Target, a tetratricopeptide repeat protein from Streptomyces: MSFAVSPGCALALDPGHASAYASRGVAHHRLGHRDRALADLDRALELNPSYAWARERRDAVVRDRDG

Starting nanobody, numbered sequentially along the chain: QVQLQESGGGLVQAGGSLRLSCAASGSISSLAIGTWYRQAPGKQREWVATMLSPSEIKYASSVEGRFTLSRDNAKNTVYLQMNSLKPEDTAVYYCNLLDGGGEYWGQGTQVTVSS

Modelled complex:
């Protein structure tokens, strides 16, 4: 495991950014902007891998895209 | 315990202007996503505008060019400036703030546009 995973430590100091990405992703999904929604939700989960709400929202976007 | 207080609604003649305010009491992120919806009697709630970021704001086609969404982070307040109002803009307007897993709604403010 390389130290390139260090962004997780920076996330612990700035959790509002993960929340902001997740919120914007949900907003994009509601507006029908599916690709932007996934990008923002992926970014939220990159910043906070344990973010259950964002993961649930991302899964919902994936289901809509396939369906 | 975030609460939203909407204000600025009222009765206005067609062609007039109103500015709606949505003030958050309590702790809410300056990065929260602000959205306005409206609901006229007997109709489904309709999306009006969303501030995705300070530089990316989306509007419903029915209001684009007439309505402007803005934010004052120091006051934890989102504004909807409504110009060139039309009778079809008559509705209860609802503010929505989305802050991660927290979603907050105001109680609504009536806007009535007389012809």
């Amino acid at each position: 495991m390389s130290f390139a995973v260090s962004p997780g430590c920076a996330l612990a100091l700035d959790p509002g950014h993960a929340s902001a990405y997740a919120s914007r992703g949900v907003a994009h999904h509601r507006l029908g902007h599916r690709d932007r929604a996934l990008a923002d939700l992926d970014r939220a989960l990159e910043l906070n891998p344990s973010y259950a709400w964002a993961r649930e929202r991302r899964d919902a976007v994936v289901r809509d895209r396939d369906g | 315990q975030v609460q939203l207080q909407e204000s600025g609604g009222g009765l206005v003649q067609a062609g007039g202007s109103l500015r709606l305010s949505c003030a958050a009491s309590g702790s809410i992120s300056s990065l929260a996503i602000g959205t306005w919806y409206r609901q006229a009697p007997g109709k489904q709630r309709e999306w009006v505008a969303t501030m995705l970021s300070p530089s990316e704001i989306k509007y419903a086609s029915s209001v684009e060019g007439r309505f402007t969404l803005s934010r004052d982070n120091a006051k934890n307040t989102v504004y909807l400036q409504m110009n060139s109002l039309k009778p079809e803009d008559t509705a209860v307007y609802y503010c929505n703030l989305l802050d991660g897993g927290g979603e907050y709604w105001g109680q609504g403010t009536q806007v009535t546009v007389s012809s």

All structures and outcomes here come from comparing computed models of the complex, and none is measured.

With L98W in place, the binder is predicted to underperform the starting design, which is the first reference. Binder L98, in CDR3, rests against target S23, V26 and W53. The mutant cannot be placed reliably, which suggests that an indole is too large for this space.

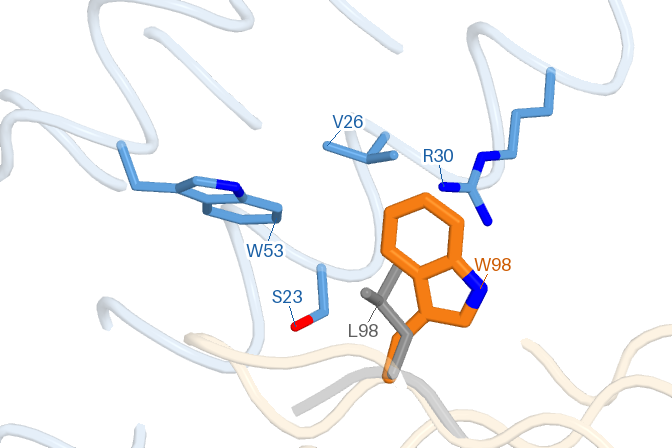
L98W overlaid on the reference pose, with the old side chain gray, the new one orange, and target S23, V26, R30 and W53 blue. Each close-up shows one of several predicted models, with close polar atoms joined by dashes; a bond that most other predictions lack is treated as absent in the text.

The G102D mutant is modelled as a far better binder than the reference, and replaces it. Neither residue at this CDR3 position makes a lasting contact with the target, so contacts do not explain the gain. Aspartate may restrict a flexible loop to a useful shape.

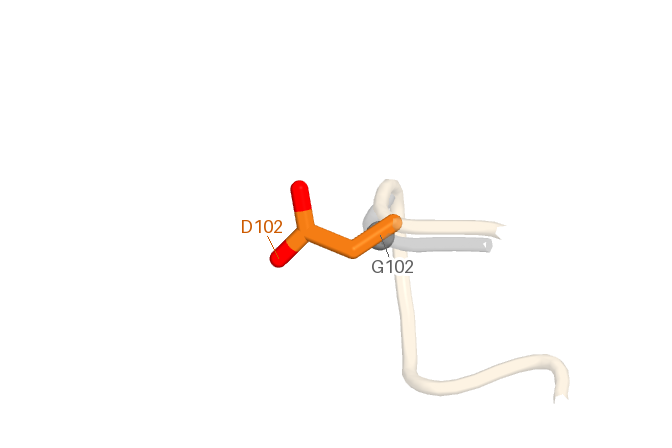
G102D, with no target residue near enough to draw.

Per the model, G101Q probably lowers affinity. The CDR3 glycine only grazes target Y51 and W53. Glutamine settles against W53, but binder L98 loses its own contact with that ring, which may be a poor exchange in this background.

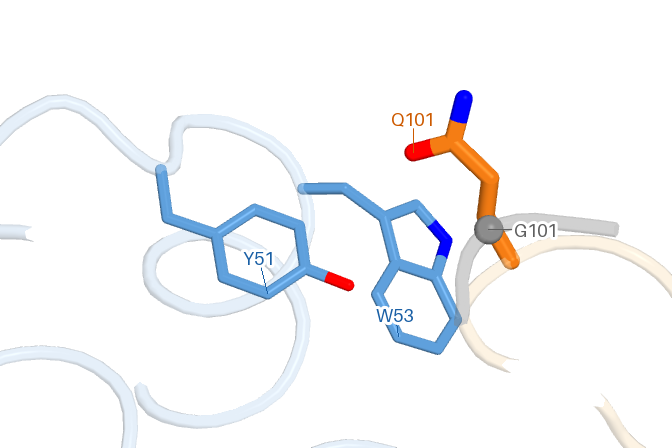
G101Q beside target Y51 and W53.

I33Y/L52Y/E103Q strongly disfavors predicted binding. In the reference, binder I33 lies against target S23 and R24, binder L52 covers target R24, A27, H28 and L31, and binder E103 forms a salt bridge with target R30. The mutant has no dependable pose. Crowding by the tyrosines and loss of the charge are both plausible causes, but this mutant cannot separate them.

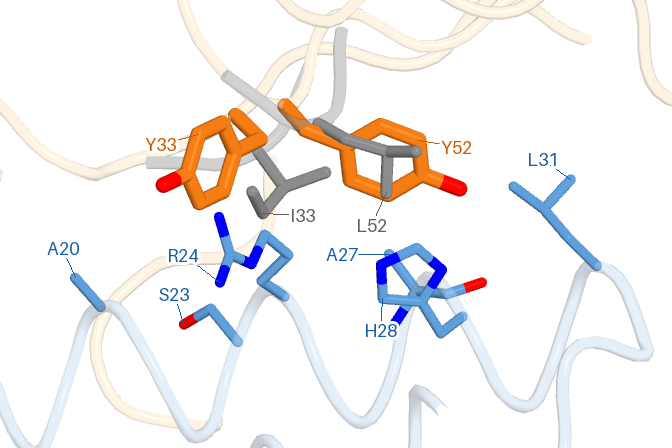
L52Y and I33Y overlaid on the reference pose, with target A20, S23, R24, A27, H28 and L31.

L98F yields a binder expected to grip the target far less firmly than the reference. Leucine's fit against target S23, V26 and W53 gives way to an uncertain binding mode. Phenylalanine is also hydrophobic, so the likely problem, as with tryptophan, is a bulky, rigid ring.

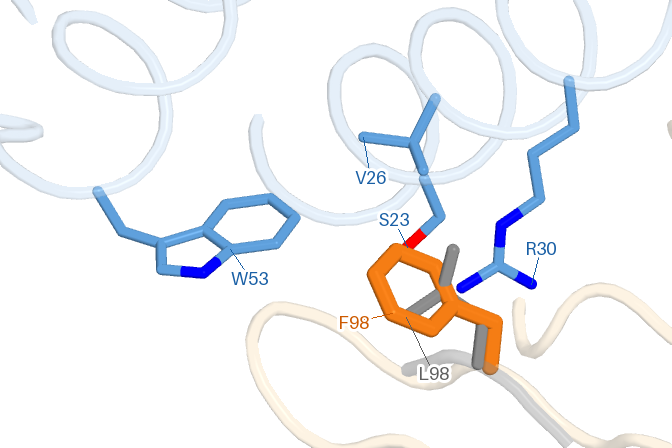
L98F among target S23, V26, R30 and W53.

The L52R mutant's computed binding falls far below that of the reference. The CDR2 leucine sits on target A27 and L31 and alongside R24 and H28, whereas with arginine the model finds no convincing arrangement. A long cation probably suits neither this partly nonpolar patch nor the nearby target arginines.

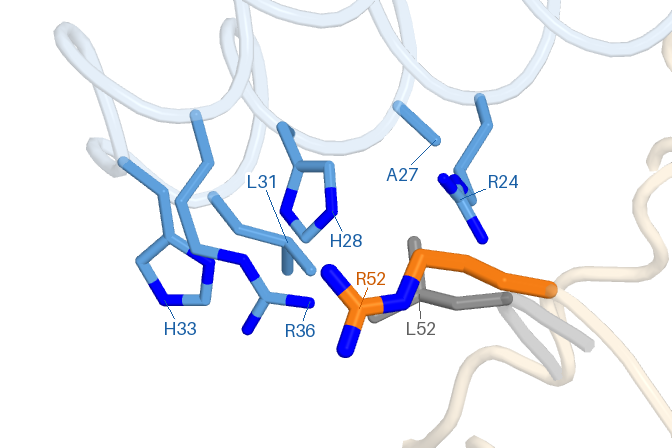
L52R overlaid on the reference pose, with target R24, A27, H28, L31, H33 and R36.

With D99E in place, the binder appears in the model to match the reference, and the mutation is not kept. Either acid at this CDR3 position only brushes target S19 and S23, so an extra methylene seems to have little to gain or disturb.

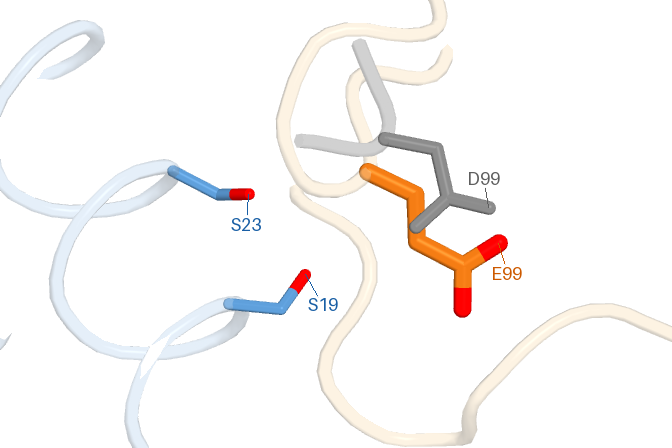
D99E near target S19 and S23.

The K58E mutant is predicted to be a better binder and becomes the reference, with G102D retained. Binder K58, in CDR2, leans on target L31 but puts a positive charge near target R36. Glutamate keeps that packing and also reaches target H33. No salt bridge to R36 appears, so relief of repulsion and the added contact are the likely explanations.

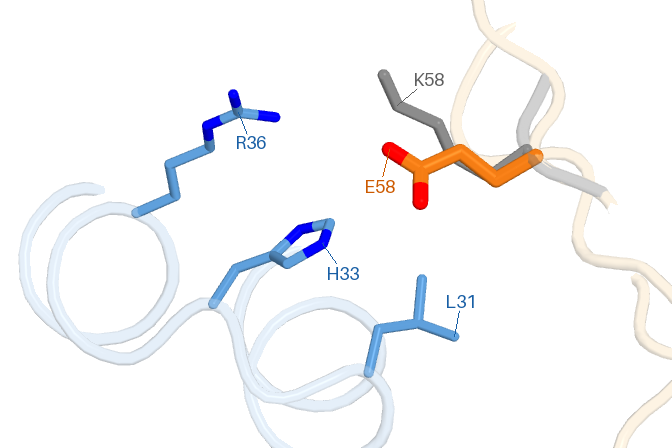
K58E with target L31, H33 and R36.

Per the model, L31W in the binder's CDR1 probably does not alter affinity, and the reference stands. Tryptophan lies against target A20 just as leucine does, and its larger surface finds no further partner.

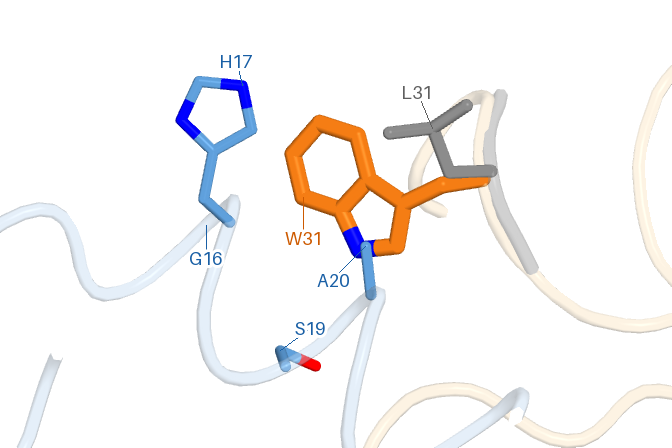
Binder L31W with target G16, H17, S19 and A20.

L52I disfavors binding in the prediction. Isoleucine still meets target R24, H28 and L31, but loses A27. The two side chains have the same size and similar hydrophobicity, which points to shape: branching next to the backbone may keep isoleucine from reaching the small alanine.

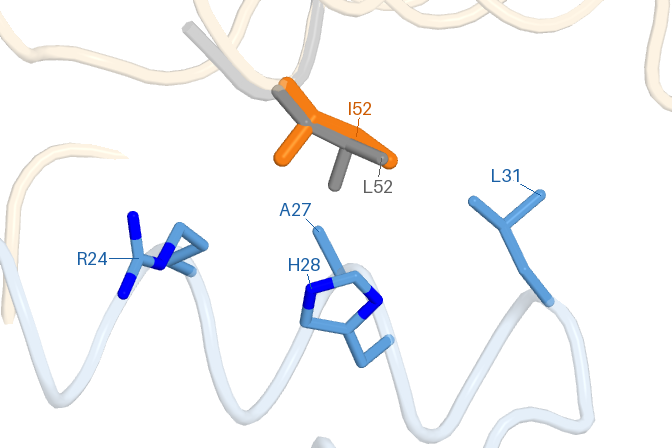
L52I with target R24, A27, H28 and L31.

G101Q, now made on the reference that carries K58E, yields a binder computed to grip about as firmly, and is not adopted. Glutamine again gains target W53 while binder L98 loses it, and this time binder T50 also picks up target L31. That contact may offset the exchange, but the glutamine brings no benefit in either background.

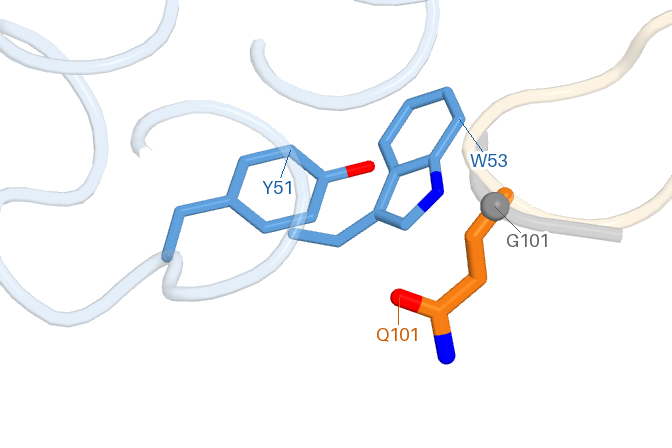
G101Q next to target Y51 and W53.

The L31E/L52F/D99E mutant's predicted binding trails the reference by a wide margin. Binder E31 keeps target A20 and adds L13, binder F52 meets the same residues as leucine, and binder E99 only skims target S19 and S23. These contacts do not account for the drop. D99E alone is neutral on an earlier reference, so suspicion falls on a charge beside nonpolar residues or a ring in the leucine's place, though neither is isolated.

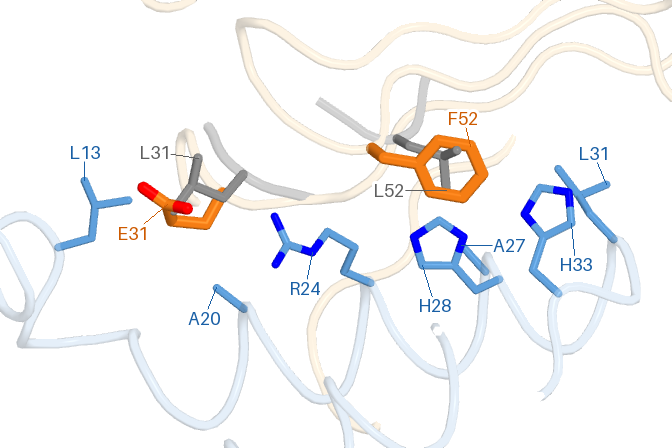
Binder L52F and L31E with target L13, A20, R24, A27, H28, L31 and H33.

With G100W in place, the binder is expected to do far worse than the reference. Binder G100, in CDR3, hydrogen bonds through its backbone to target S23, and the mutant cannot be docked with any certainty. Such a close backbone approach probably leaves little room for a side chain.

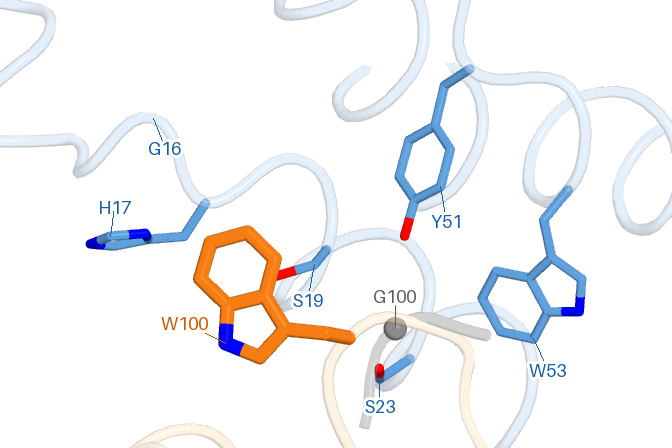
G100W overlaid on the reference pose, with target G16, H17, S19, S23, Y51 and W53.

The G100Y mutant is modelled as a far worse binder than the reference. Again no trustworthy pose replaces the one with the backbone bond to target S23. Besides crowding, the loop may need backbone angles that only glycine adopts easily.

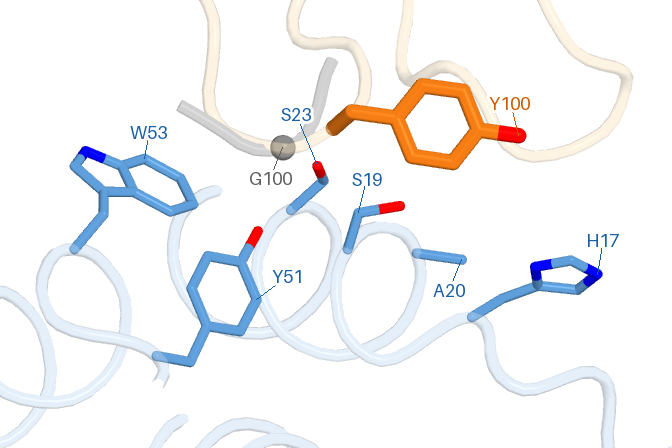
G100Y overlaid on the reference pose, with target H17, S19, A20, S23, Y51 and W53.

Per the model, L31W/G34P/D99K probably boosts affinity, and all three mutations pass into the reference. Binder W31 now covers target S19 as well as A20, and binder T50 gains target L31. Binder P34, like the glycine before it, has no persistent target contact, and K99 stays at the fringe of target S23. L31W alone is neutral, so the gain seems to need at least one of the others. Proline could stiffen CDR1 and help position the indole, but no single mutation can take the credit.

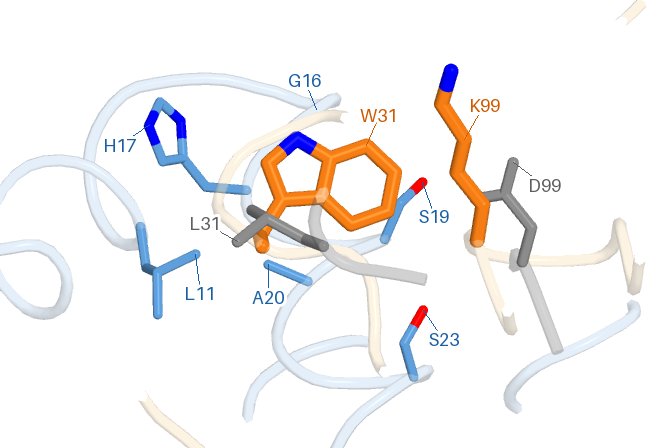
Binder L31W and D99K with target L11, G16, H17, S19, A20 and S23.

G100N heavily disfavors computed binding. Asparagine makes a hydrogen bond to target S19, but the backbone bond to S23 disappears. Binder W31 loses target S19, and binder L98 gives up target W53 while gaining A27. Even a modest polar side chain appears to displace its neighbors, and the new bond does not compensate.

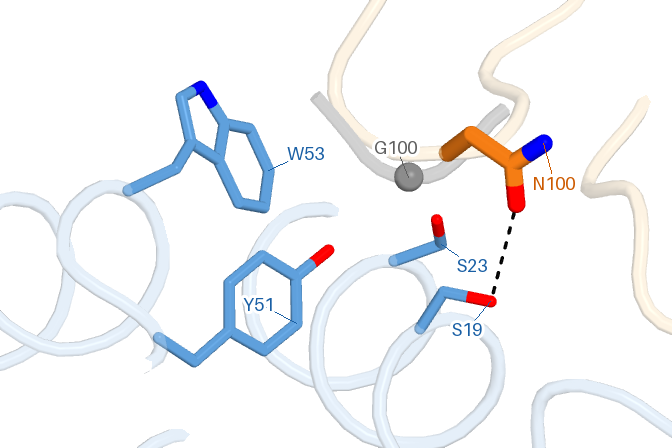
G100N with target S19, S23, Y51 and W53.

E103Q yields a binder predicted to hold the target less firmly than the reference. The salt bridge from CDR3 to target R30 becomes a hydrogen bond. Glutamine has nearly the shape of glutamate and keeps the same partner, so the loss is most likely due to the missing charge.

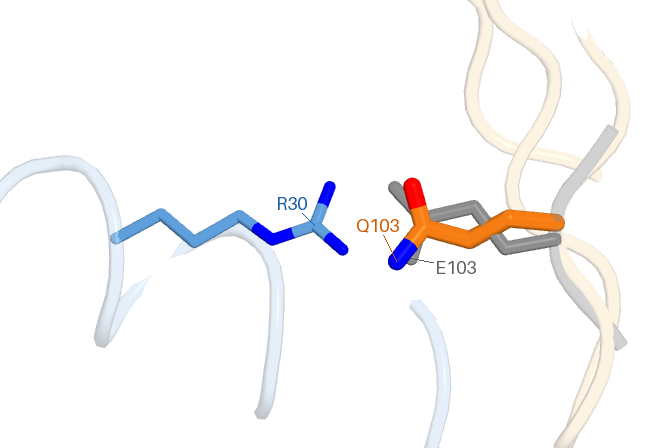
E103Q facing target R30.

The L98A mutant's modelled binding is far weaker than that of the reference. Alanine scarcely reaches target S23 and loses V26 and W53, and a new contact between binder W31 and target S23 does not make up for it. Taken with the aromatic mutants, this suggests a site that needs filling by something close to leucine in size.

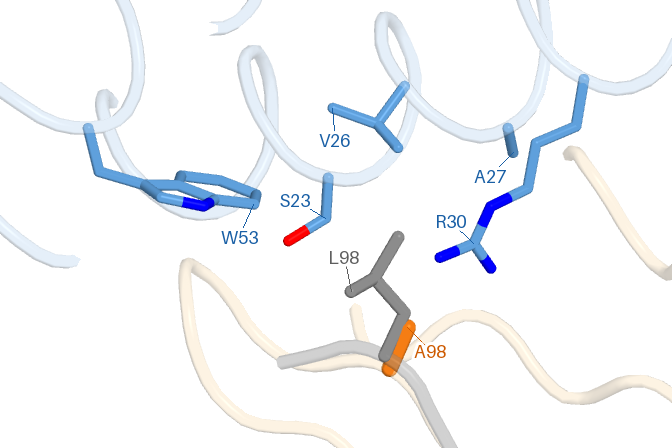
L98A among target S23, V26, A27, R30 and W53.

The best design overall is L31W/G34P/K58E/D99K/G102D, predicted to bind far better than the start, with moderate confidence in its interface: QVQLQESGGGLVQAGGSLRLSCAASGSISSWAIPTWYRQAPGKQREWVATMLSPSEIEYASSVEGRFTLSRDNAKNTVYLQMNSLKPEDTAVYYCNLLKGGDEYWGQGTQVTVSS

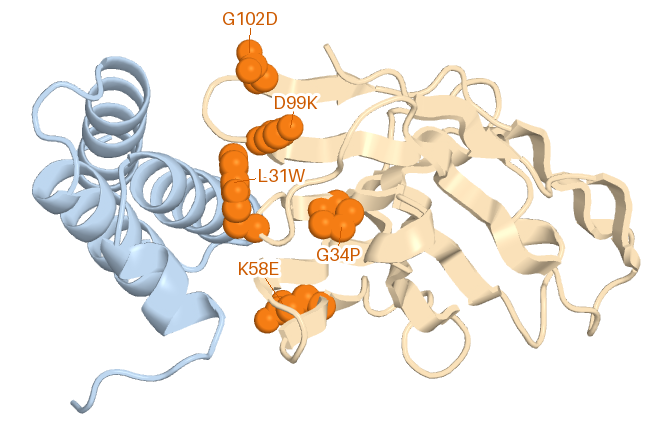
The final complex, with the target pale blue, the binder pale orange and the side chains that differ from the start as orange spheres.

The predictions favor a binder that meets this target's helical face with closely fitted aliphatic side chains and answers its arginines with acids. Binder L98 fits against target S23, V26 and W53, and binder L52 against target A27, H28 and L31, with leucine preferred over every replacement tried at either position. Binder G100 is best left as glycine, with its backbone bonded to target S23. Binder E103 pairs with target R30 and binder E56 with target R36, and glutamate is preferred to lysine at binder position 58, near that same arginine.

Supporting contacts come from binder W31 on target S19 and A20, binder I33 on target S23 and R24, and binder W47 and T50 on target L31, although I33, W47, T50 and E56 are not tested individually. The models also favor keeping binder D102 and the W31, P34 and K99 combination, perhaps for their effect on loop shape. They argue against rings or alanine at binder position 98, arginine or beta branching at 52, a side chain at 100, and removal of the charge at 103.